Designing a nanobody against the UPF0102 protein FP2501

How does a binder cover hydrophobic side chains that lie among acids and lysines? That was the problem posed by this helix-and-strand site on the UPF0102 protein FP2501 from Flavobacterium psychrophilum. All structures and binding effects here were computed predictions, not experimental findings.

The target sequence: MAEHNDLGKFGEDLSVEFLQKKGYSILETNWTFQKAEIDIIAQKENILVIVEVKTRSSIDFGSPQDFVKPAKIQLLVKAVNEYVISNDLDLEIRFDIIAVYKERKEFKIEHFEDAFYHF

The starting nanobody: EVQLLESGGGLVQPGGSLRLSCAASGFTFSSFSMSWVRQAPGKGPEWVSGILSNSGSTYYADSVKGRFTISRDNSKNTLYLQMNSLRAEDTAVYYCARYATIGNTIVFDYRGQGTLVTVSS

Backbone model:
Amino acid sequence: MAEHNDLGKFGEDLSVEFLQKKGYSILETNWTFQKAEIDIIAQKENILVIVEVKTRSSIDFGSPQDFVKPAKIQLLVKAVNEYVISNDLDLEIRFDIIAVYKERKEFKIEHFEDAFYHF
Amino acid sequence: EVQLLESGGGLVQPGGSLRLSCAASGFTFSSFSMSWVRQAPGKGPEWVSGILSNSGSTYYADSVKGRFTISRDNSKNTLYLQMNSLRAEDTAVYYCARYATIGNTIVFDYRGQGTLVTVSS
């Protein structure tokens, strides 16, 4: 979730709209299990796509893999497993990142598919 | 040709009201999420408000929440910003913009010349 409530919410909801326009079905937003919150759970074809939405300032340009620490990845995997079991899903799982940042007079949203691997 | 033409700015006293309009042409207006952004003299741009194309949900910067209302009329290809209880710090050039997809990126696409709002006693 972004740092400014409405600005962050706008960025997240733009991300949902963007995924829908790319043919994703949105299954959940802000889904929570224990201490983990999954920003967006979507599906495209036979792939369950877990999306982490990260708000960035202009000084924070690291690689997508650097956006999510290993401890967070473990929490997300645990949450995704619960979601899959609870909904009896038989889908391939993919982890994506959507970076949302302000750059001069623009909002920019960048989608990184398959941004990190789970174990 | 994609065009966004802002209007409705002017000089107003503190506590007053203005309604800004953004006339859109050259694209399917109803398919694009939109924002108002402002730039005060000598400062960088500040996001003011946004509206989604799919749900029509509206969003506001904390500095304007409760005073400004964003709306759109898809039949007229027009975006609006109703500004009430204006303050000196609202003085800026106001721009509208659409959000467009280029590959895997959503970008702020096209802005007009803006419309100047001056709030002064």

Residues were numbered sequentially along each chain, not by an antibody scheme, and every mutation was in the binder. Each trial was compared with the baseline, the best design up to that point.

1. Relative to the starting baseline, Y59→W in CDR2 and I106→A in CDR3 weakened the predicted association. Both positions kept their partners, though alanine offered less surface to target F18 and I109. Elsewhere, hydrogen bonds from the binder's backbone to target D6 and F107 disappeared, so the cost may have been partly indirect.

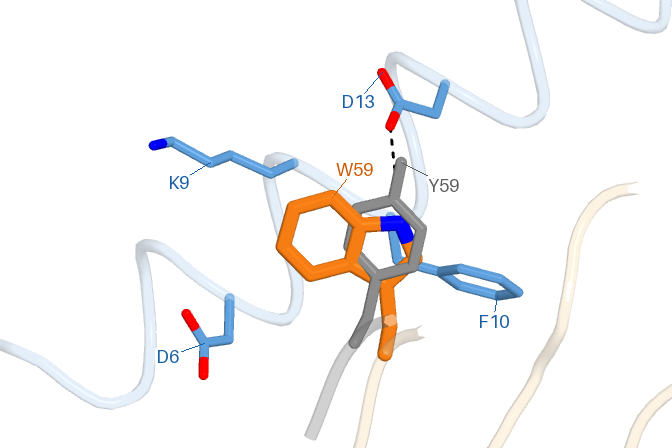
Y59→W is shown with the old side chain gray, the new one orange, and target D6, K9, F10 and D13 blue. Dashes in these pictures mark polar contacts in a single prediction; the description keeps to bonds found in a majority of the models.

2. Y99→N with F108→R, both in CDR3, was a predicted loss for binding. The tyrosine had lain against target F10, L14 and F107, whereas asparagine reached only L14. Arginine made a salt bridge to target E106 but gave up a backbone hydrogen bond to F107. The new charge pair apparently could not cover those losses.

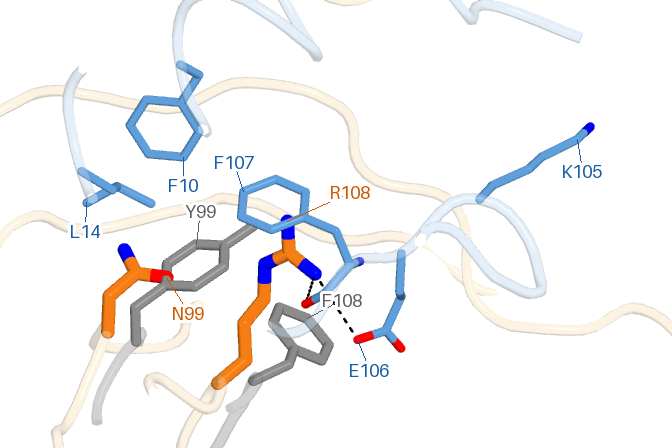
Y99→N and F108→R are shown with target F10, L14, K105, E106 and F107.

3. With N54→I in CDR2 and T105→S and F108→V in CDR3, the modelled interaction gained strength over the baseline. Isoleucine traded a hydrogen bond to target Q20 for packing along Q20 and K21, whose polar tips sit on hydrocarbon stems. The smaller CDR3 residues made less contact, while binder S53 and G103 gained hydrogen bonds to target K21 and K22, respectively. No mutation could be credited alone, and all three were carried forward.

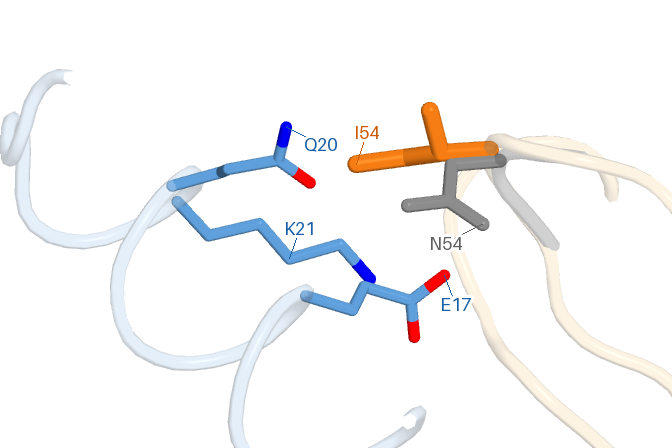
N54→I is shown with target E17, Q20 and K21.

4. Relative to that baseline, I106→M and V107→L in CDR3 strengthened the predicted association. Position 106 still rested on target L14, F18 and I109, and position 107 on target K108. The longer side chains may have fitted more snugly, but the unchanged contacts left the reason open. Both mutations were kept.

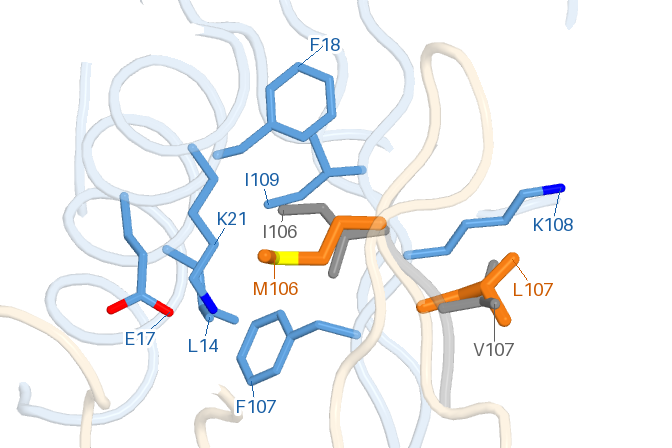
I106→M and V107→L are shown with target L14, F18, K108 and I109.

5. Y59→H with the reversion M106→I was a loss for computed binding. Histidine preserved the hydrogen bond to target D13 but no longer reached D6, while isoleucine kept methionine's partners. Either the smaller ring or the reversion could have been responsible.

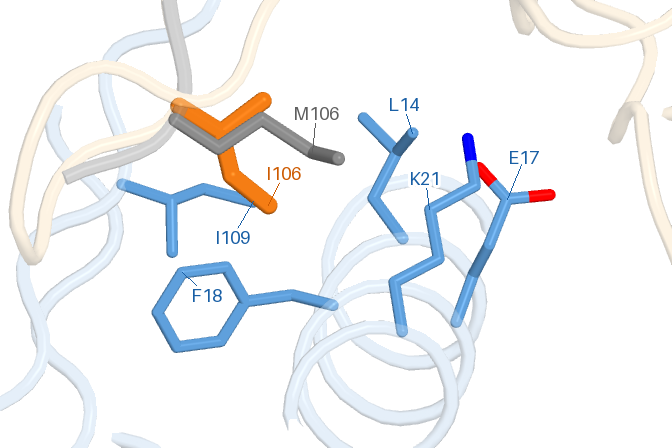
M106→I is shown with target L14, F18 and I109.

6. With S33→V in CDR1 and again M106→I, the predicted interaction lost strength against the baseline. Valine exchanged a hydrogen bond to target E17 for nonpolar contact with F10 and L14. Isoleucine again touched the same residues, but its presence in both setbacks hinted that methionine fitted better.

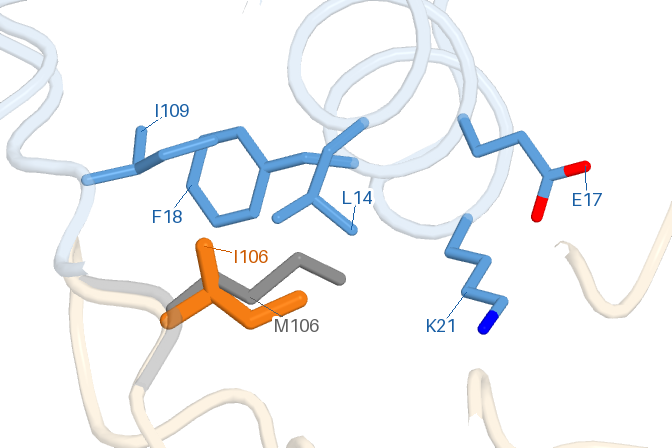
M106→I is shown amid target L14, E17, F18, K21 and I109.

7. L52→F in CDR2 and Y99→G greatly weakened the predicted association, and the variant could not be placed reliably on the target. In the baseline, both side chains had covered target F10 and L14. Phenylalanine may have crowded that patch, while glycine presumably left part of it bare.

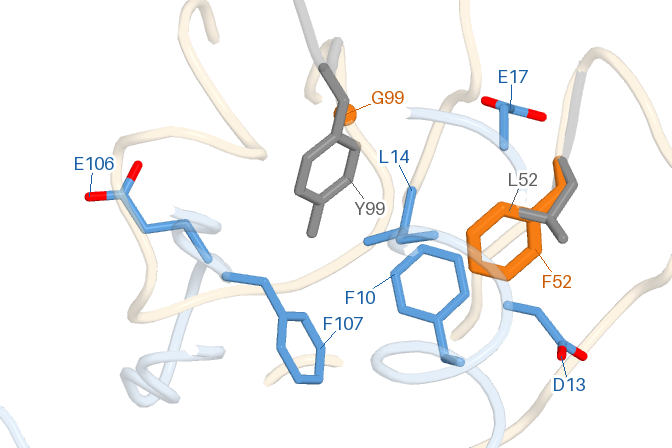
L52→F and Y99→G are shown near target F10, L14 and F107, with the variant laid onto the baseline's pose.

8. L52→H with N104→Q in CDR3 was a large predicted loss for binding. Histidine hydrogen-bonded to the backbone of target D13 but abandoned F10, L14 and E17, and binder S53 and I54 lost their backbone bonds to E17. Glutamine added a hydrogen bond to target E113, so the disturbed CDR2 seemed the likelier cause.

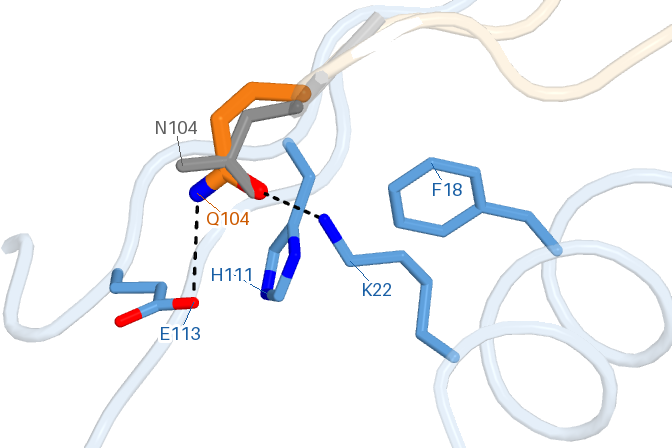
N104→Q is shown with target F18, K22, H111 and E113.

9. With L52→V, S53→D and Y59→V, all in CDR2, the modelled interaction lost strength. Serine had hydrogen-bonded to target E17 and K21, whereas aspartate set a negative charge beside E17, probably repelling it. Valine at 59 could not keep the hydrogen bond to target D13, valine at 52 fell short of E17, and the binder's framework W47 came away from target D6, L7 and F10.

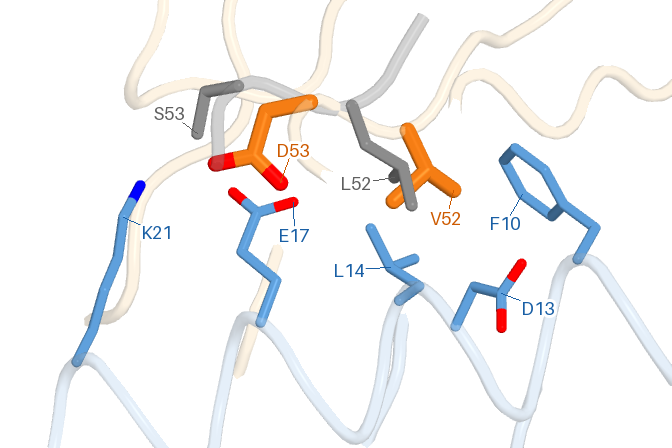
L52→V and S53→D are shown with target F10, D13, L14, E17 and K21.

10. Relative to the baseline, I54→F and Y99→V greatly weakened the computed association. Phenylalanine kept target E17 but lost Q20 and K21, and valine only grazed target L14, where tyrosine had also covered F10 and F107. Hydrophobicity without a matching shape seemed insufficient.

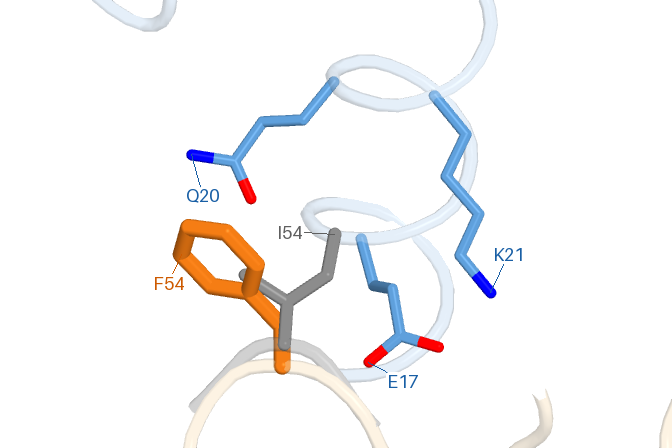
I54→F is shown with target E17, Q20 and K21.

11. L52→K with T101→N in CDR3 was a large loss for predicted binding. No dependable arrangement of the complex emerged, so new contacts could not be read. Threonine had rested on target F18 and K22, and leucine on a patch including F10 and L14, where burying a charge would plausibly be costly.

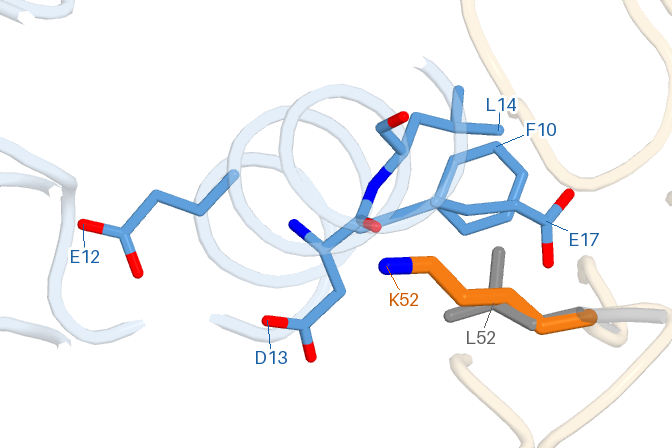
L52→K is shown near target F10, D13, L14 and E17, with the variant laid onto the baseline's pose.

12. With S33→A and T101→I, the predicted interaction gained strength over the baseline. Isoleucine added target K21 to threonine's contacts with F18 and K22. Alanine gave up the hydrogen bond to target E17, and binder N104 lost its bond to K22, so better nonpolar packing may have outweighed those polar contacts. Both mutations joined the baseline.

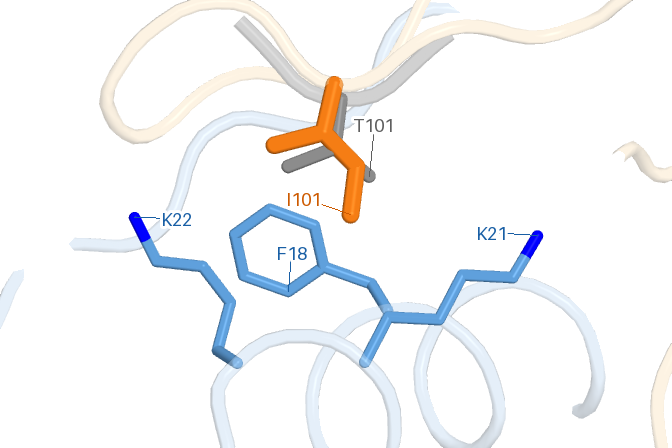
T101→I is shown with target F18, K21 and K22.

13. S31→H in CDR1 and G103→R in CDR3 did not appreciably alter the predicted association. Before and after, these positions bonded to target K21 and K22 through their backbones, which probably explained their tolerance of new side chains. Neither mutation was kept.

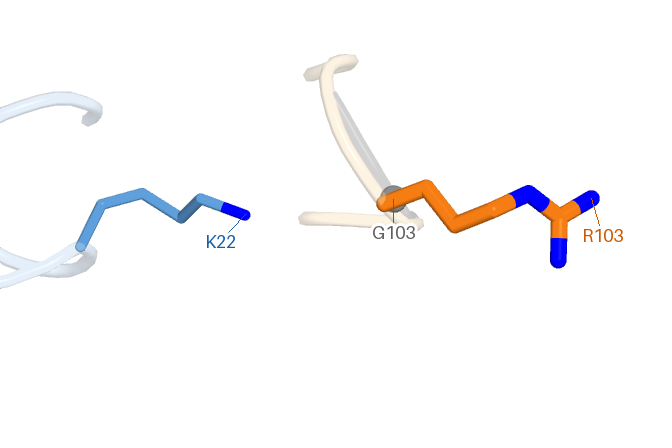
G103→R is shown with target K22.

14. Together, A33→K, I101→F and L107→M were a large predicted loss for binding, and the variant's placement was uncertain. Alanine had sat near target L14, E17 and K21, isoleucine against F18, K21 and K22, and leucine against K108. Crowding by lysine or phenylalanine was one possible explanation.

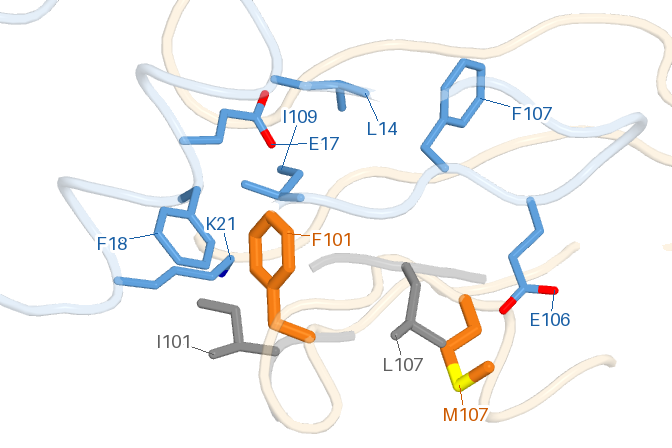
I101→F and L107→M are shown with target L14, F18, K21, F107 and I109.

15. With F32→H in CDR1, S105→G and M106→R, the modelled interaction lost much of its strength. Positions 32 and 105 remained marginal contacts. Arginine, however, left methionine's site on target L14, F18 and I109 and lay near the like-charged K108. Binder L107 moved into the vacancy and N104 lost its backbone bond to target H111, suggesting that CDR3 had slipped to avoid burying a charge.

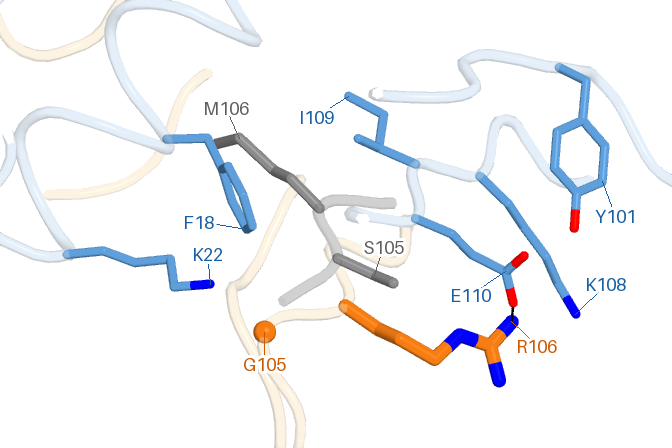
M106→R and S105→G are shown near target F18, K108, I109 and E110, with the old binder laid onto the new pose.

16. Relative to the baseline, Y59→S and N104→P greatly weakened the predicted association. Serine kept only target F10, losing D6, K9 and D13, and binder W47 and Y60 also let go of D6. Proline, which lacks a backbone NH, paired with target I109 instead of H111, so both ends of the interface appeared disturbed.

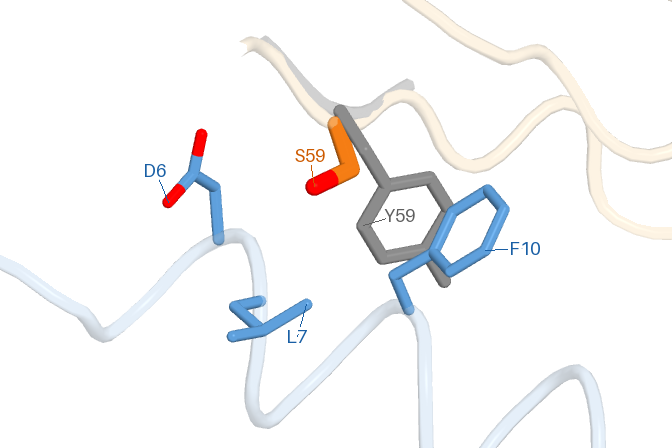
Y59→S is shown near target D6, L7 and F10, with the old binder laid onto the new pose.

The best design was that of trial 12, carrying S33→A, N54→I, T101→I, T105→S, I106→M, V107→L and F108→V. It was predicted to bind far better than the start, with a confidently modelled interface.

Its sequence: EVQLLESGGGLVQPGGSLRLSCAASGFTFSSFAMSWVRQAPGKGPEWVSGILSISGSTYYADSVKGRFTISRDNSKNTLYLQMNSLRAEDTAVYYCARYAIIGNSMLVDYRGQGTLVTVSS

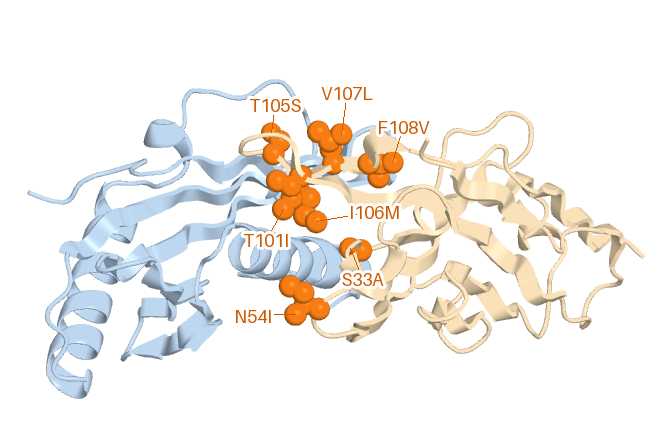
The final complex is shown with the target pale blue, the binder pale orange, and side chains that differ from the start as orange spheres.

So what did this target want? The predictions favored uncharged, well-fitted cover for its hydrophobic residues: binder L52 and aromatic Y99 over target F10 and L14, and flexible M106 over target L14, F18 and I109. They favored aliphatic binder residues at 54, 101 and 107 alongside the target's lysines, and a small residue at 33. Polar anchoring came from binder S53 to target E17 and K21, Y59 to target D13, and Y60 and K65 to target D6, while the backbones of binder 104 and 106 paired with target H111 and I109.

Because mutations always came in groups, the warnings remained inferences. The predictions disfavored charge at binder 52 or 106, a ring at 52, an acid at 53, smaller side chains at 59 or 99, phenylalanine at 54 or 101, and proline at 104.